# Reading a minibinder's interface with Contactin-associated protein-like 2, change by change

The surface this binder covers lies on a laminin G-like domain of human Contactin-associated protein-like 2. Its strands carry a methionine and two phenylalanines among charged side chains, and the surrounding loops add glycines, glutamines, aromatic rings and more charges.

Target sequence: NAASFPNPSSYLHFSTFQGETSADISFYFKTLTPWGVFLENMGKEDFIKLELKSATEVSFSFDVGNGPVEIVVRSPTPLNDDQWHRVTAERNVKQASLQVDRLPQQIRKAPTEGHTRLELYSQLFVGGAGGQQGFLGCIRSLRMNGVTLDLEERAKVTSGFISGC

The starting minibinder, 73 residues long: MIEEARALLREAGLSESDVEPFLRQLRRGLRENANRGVSEDEILRQRLPMFAYAPGVAEPLQAALRRLEELRQ

Predicted structure:
């Protein structure tokens, strides 16, 4: 279950992510560029975002109302090598984590006080919302909170996309 | 750019309460991309579509996007 994102202005959109108290997100990506937003969903002040920030850095960031939090996994080798890489990101009221392939998992503990709910308003965008920061390449097996998003179906009904990789 | 976007969205019929969330996320996008060589127009183009499918505001937001594209072209 995969889609090819043929240019940086290409994106797919889905219903608002239902991840108020927890997030469990996983997918594989393959790319030749050193950047790209994998997914993003925004609320009034809240957001959740996964992106390739450089050839060696994957970033998981979010804000539930306490200010932004960012977790970065740094790879010793470039991730834009046209090979599949697995990303797993998790968040709950106690902590958040990010893992890429078999690299050491990075963890950030939640504060003991403050907001805990991720309140989103926009739709979920996969591949970014276009522009120079949009993802180029392939994404497959995107799961969010136990639901596999149907990338193939959405790509088939979105102009300018190629289902599969 | 922020006040221009506000004015166009308000002219398109959106209330201040509907406009403010978009402007907050636009400001965040500008801040996050300040040193990446991404123009303010490009940040606006990336952010506006994310809200254009929100219930009750889609049509005015899409109209505002078309007007902003015309002004920049």

The binder meets this surface with its second and third helices and the loops next to them. Every structure and outcome below is computed rather than measured, with effects on binding judged from modelled interfaces. Each variant is made from the running best, which at first is the starting design.

## R to M at position 28

The binder with this change is predicted to underperform the running best by a wide margin. R28, on helix 2, rests against target F47, whereas the methionine variant has no reliable bound model. Arginine offers an aromatic ring both a flat face and a positive charge, so perhaps a greasy chain alone is too little here. R28 stays.

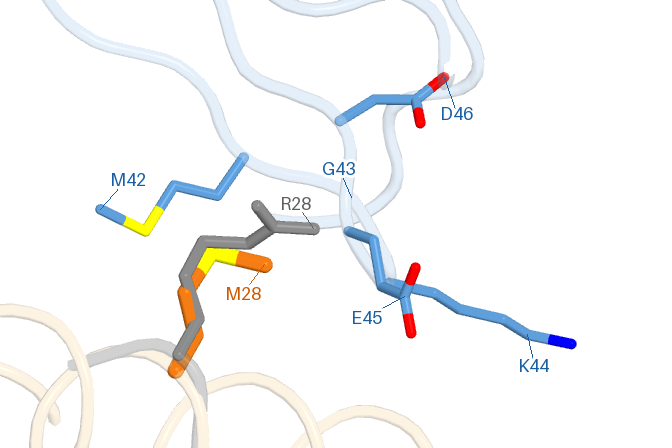
R to M at position 28 near target M42, G43, K44, E45 and D46, with the old binder laid onto the new pose, the old side chain gray, the new one orange and the target's residues blue. Dashes in these pictures mark polar contacts in a single prediction; a bond that most other predictions lack is treated as absent in the text.

## P to Y at position 21

All told, the tyrosine variant is expected to bind the target far more weakly. P21, also on helix 2, sits against target K44. The variant cannot be placed with confidence, so it is only a guess that the large ring overfills a spot suited to compact proline. The change is dropped.

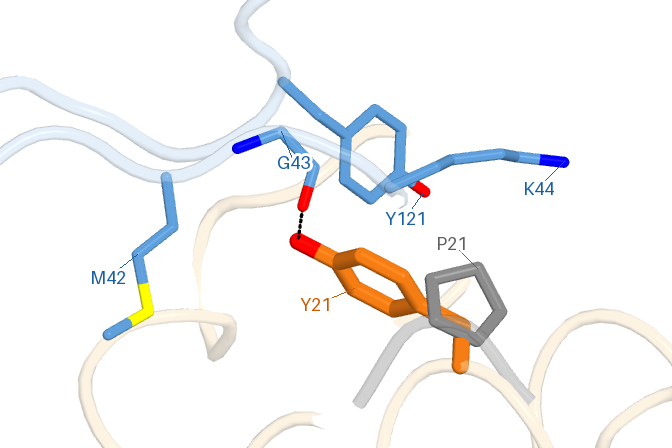
P to Y at position 21, with target M42, G43, K44 and Y121.

## Q to N at position 46

With asparagine here, predicted binding stays about where it was. Q46, on helix 3, lies against target G130 and G131 and hydrogen-bonds to the G130 backbone. The shorter N46 keeps only the packing with G130. Binder R36, V38 and E42 pick up contacts along the same loop, which may offset losses here and at binder M50 and Y53. Q46 is retained.

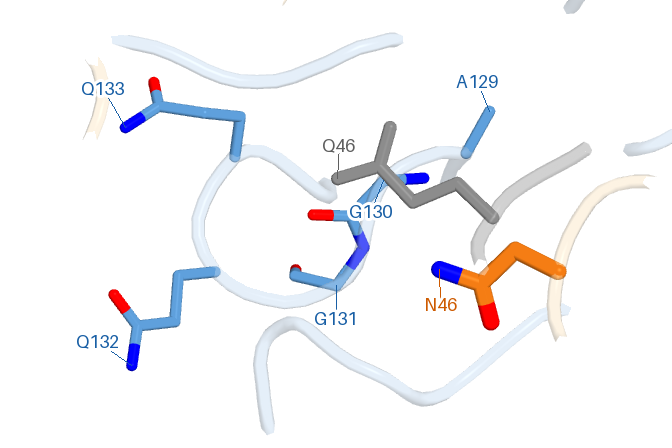
Q to N at position 46, beside the target loop from A129 to Q133.

## M to L at position 50

The leucine binder falls short of the running best in predicted binding. M50 reaches from helix 3 into a patch formed by target E40, M42, F125 and A129, while L50 gives no trustworthy pose. Both residues are hydrophobic, which suggests that leucine's particular shape is the trouble. Methionine stays.

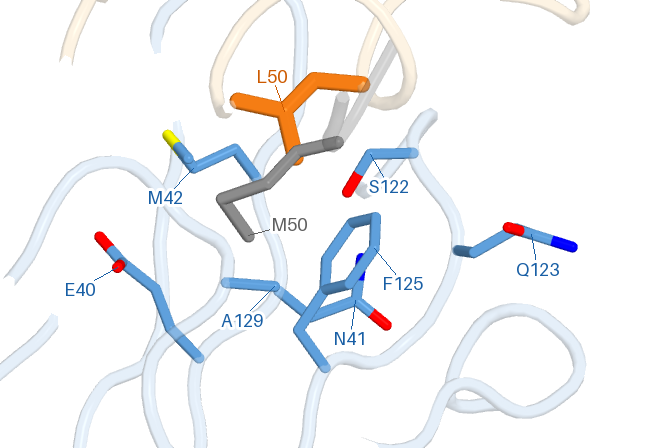
M to L at position 50, among target residues including E40, M42, F125 and A129.

## P to F at position 49

Overall, this variant is predicted to bind the target far more strongly. P49, on helix 3, only grazes target Y11 and F125, but F49 packs against both. The likely benefit is that its ring covers aromatic surface that proline hardly reaches. Removing a proline may also steady the helix, and binder D18 gains a salt bridge to target K44. This becomes the running best.

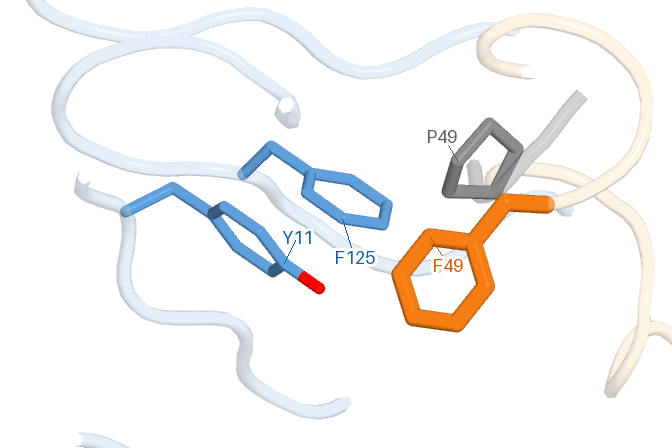
P to F at position 49, with target Y11 and F125.

## R to I at position 47 and M to I at position 50

For this pair on helix 3, computed binding essentially stays put. I47 keeps arginine's contact with target M42 but cannot form its salt bridge to E40. I50 also lets go of E40, while still touching target M42, F125 and A129 and adding a backbone hydrogen bond to S122.

Elsewhere, binder D18 and R28 lose salt bridges, and Q46 and A54 gain packing. Gains and losses may cancel, though neither change can be judged alone. Neither is carried forward.

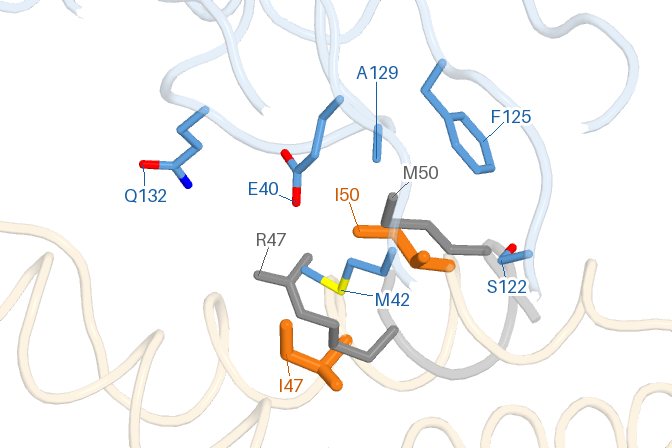
R to I at position 47 and M to I at position 50, with target E40, M42, S122, F125, A129 and Q132.

## S to E at position 17

The binder with glutamate roughly matches the running best in the prediction. An acid on helix 2 could in principle pair with target K44, but E17 merely brushes that lysine, just as S17 does. Opposite charges seem to add little at this distance, and serine remains.

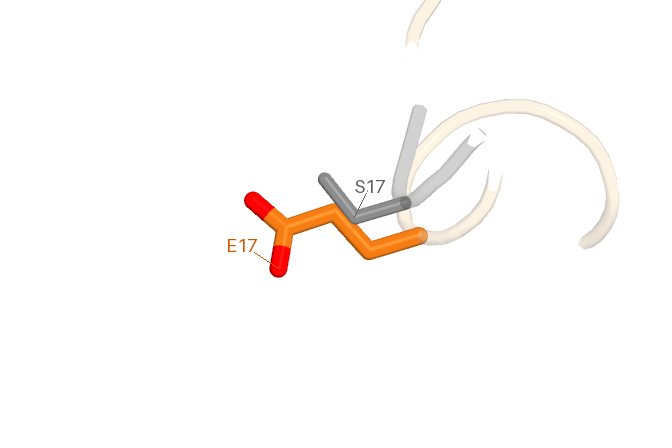
S to E at position 17, with no target residue near enough to draw.

## Y to G at position 53

On balance, the glycine variant is modelled as binding more strongly. Y53, in the loop after helix 3, leans on target Q123, whereas G53 makes no lasting contact, so the contacts don't explain the gain. Possibly a smaller, more flexible residue lets its neighbors settle better. G53 joins the running best.

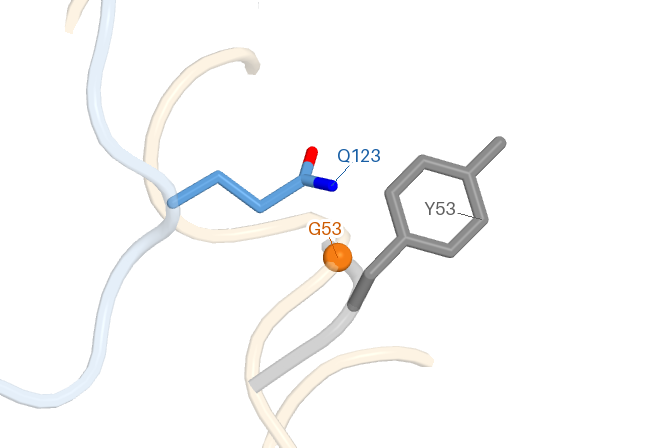
Y to G at position 53, beside target Q123.

## S to K at position 17 and E to A at position 42

With these two changes, predicted binding goes up slightly. K17 puts a positive charge near target K44, which would normally be unfavorable. On helix 3, E42 touches target G131 and hydrogen-bonds to the backbone of Q132, while A42 simply packs against Q132.

Binder V38 and S39 also gain contacts with Q132, and binder P21 with target E45. Alanine may let the binder's loop nestle closer, but the credit cannot be divided between the changes. Both are carried forward.

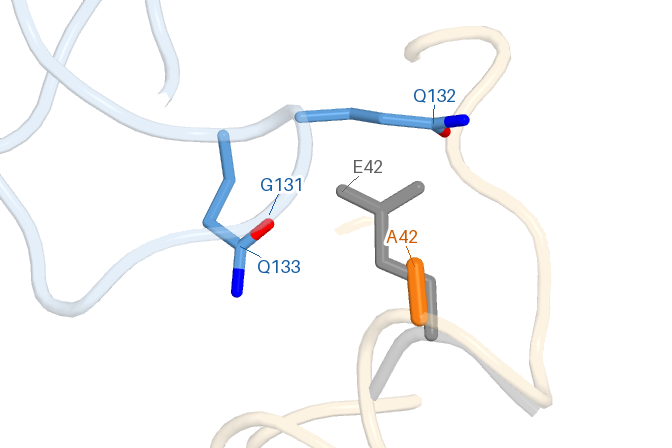
E to A at position 42, with target G131, Q132 and Q133.

## V to I at position 19

The isoleucine binder is predicted to be about level with the running best. Neither side chain at this helix 2 position holds a steady contact with the target, so an extra carbon plausibly matters little. Contacts come and go elsewhere with no clear net effect, and V19 is kept.

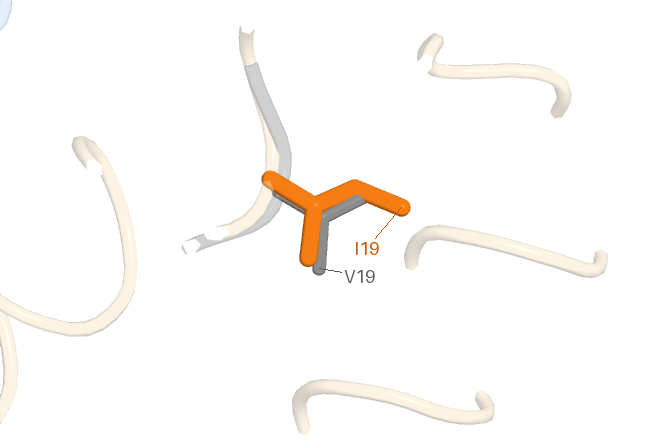
V to I at position 19, too far from the target for any of its residues to appear.

## R to M at position 36

All told, this variant binds far more weakly in the computed comparison. From the loop between helices 2 and 3, R36 lies against target W35 and forms a salt bridge with E51. M36 does neither and touches target Q133 instead. The site appears to want a side chain that serves both a ring and an acid, and new backbone hydrogen bonds elsewhere don't make up the difference. R36 stays.

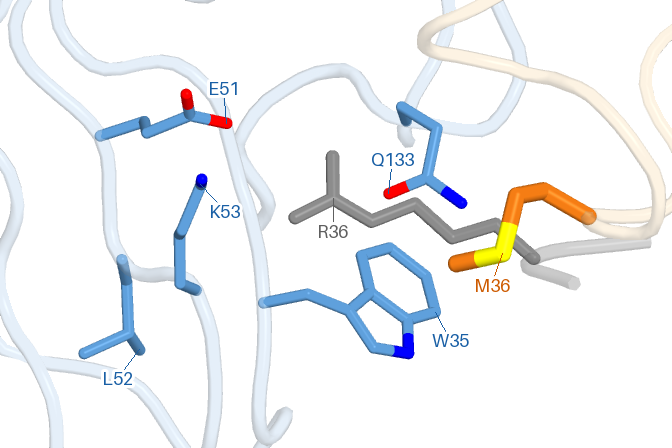
R to M at position 36, with target W35, E51, L52, K53 and Q133.

## A to T at position 42

With threonine, expected binding goes down. A42 sits against target Q132, but T42 only skims G131 and Q132. Binder V38 also comes away from Q132, and R36 from target W35, so the branched side chain may be nudging the neighboring loop out of place. Alanine is retained.

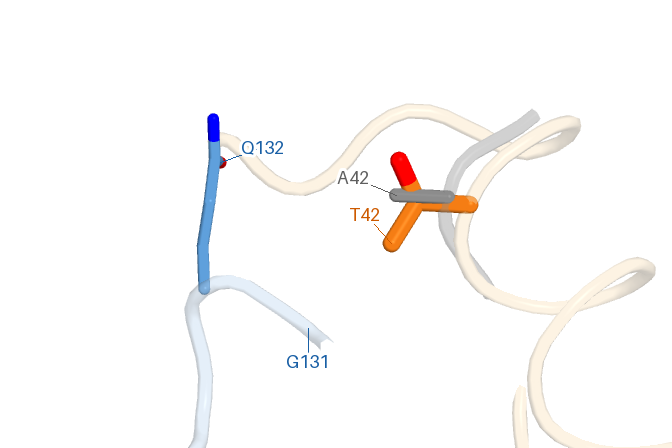
A to T at position 42, next to target G131 and Q132.

## V to T at position 38

The binder carrying T38 is predicted to underperform the running best. V38, in the same loop as R36, packs against target Q132 and Q133, which threonine hardly touches. The two side chains are similar in shape, so trading a methyl for a hydroxyl probably spoils a small nonpolar contact. Binder R36 also loses target W35, and S39 its backbone hydrogen bond to Q132. Valine stays.

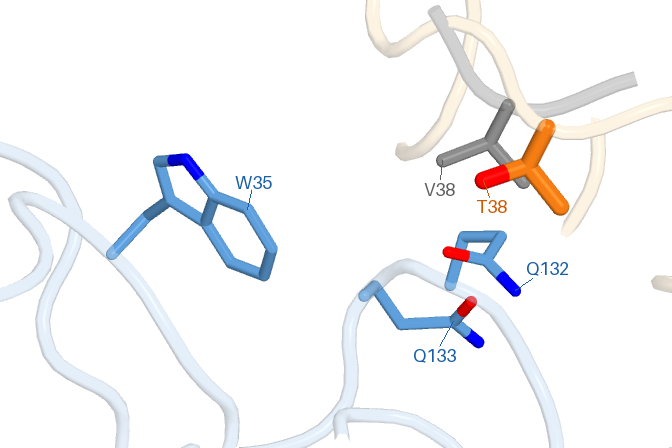
V to T at position 38, with target W35, Q132 and Q133.

## Q to R at position 46

Taken as a whole, the arginine variant is expected to bind more weakly. In the running best, Q46 touches target A129 and Q133 and hydrogen-bonds to Q133. R46 keeps the packing and trades that bond for a salt bridge to target E40 and a hydrogen bond to the G127 backbone.

That looks attractive locally, but binder S39 and A42 both lose their hold on target Q132. The longer side chain may cost its neighbors more than it gains. The change is not kept.

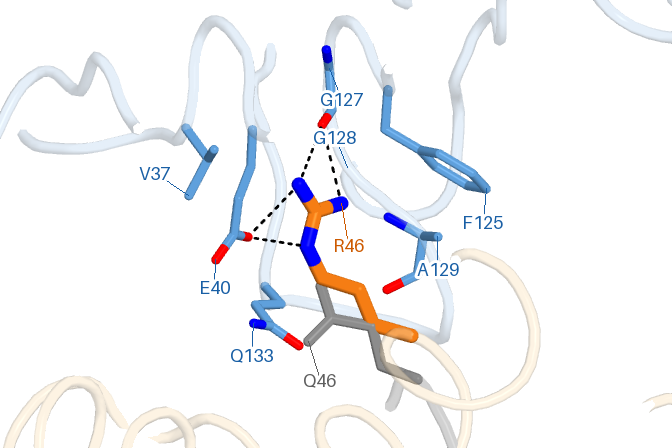
Q to R at position 46, with target residues including E40, G127, A129 and Q133.

## The resulting design

The best design overall carries S to K at position 17, E to A at position 42, P to F at position 49 and Y to G at position 53. It is predicted to bind far better than the start, and its interface is modelled with confidence.

Final sequence: MIEEARALLREAGLSEKDVEPFLRQLRRGLRENANRGVSEDAILRQRLFMFAGAPGVAEPLQAALRRLEELRQ

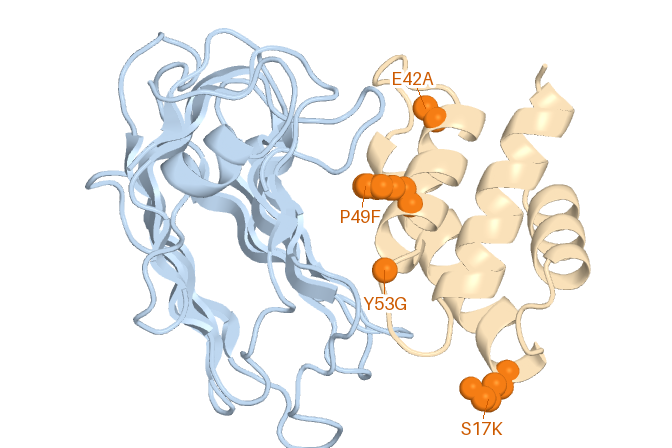
The whole final complex, with the target pale blue, the binder pale orange and the side chains that differ from the start as orange spheres.

## What this target wants from a binder

The predictions favor a hydrophobic center on helix 3, with an aromatic ring at position 49 against target Y11 and F125, and M50 and F51 over target M42. Leucine at 50 fares worse, although isoleucine is tolerated alongside I47.

Around that center, they favor arginines that meet both a ring and an acid: binder R28 with target F47 and E40, and binder R36 with target W35 and E51. Methionine is a poor substitute at either. Along the target's Q132 and Q133, the preference is for nonpolar valine at 38, small alanine at 42 and a neutral amide at 46.

At the edges, glycine is favored over tyrosine at 53, and proline over tyrosine at 21, while positions 17 and 19 seem to matter little. The predictions also argue against threonine at 38 or 42 and arginine at 46, each of which loosens the binder's modelled contact with target Q132.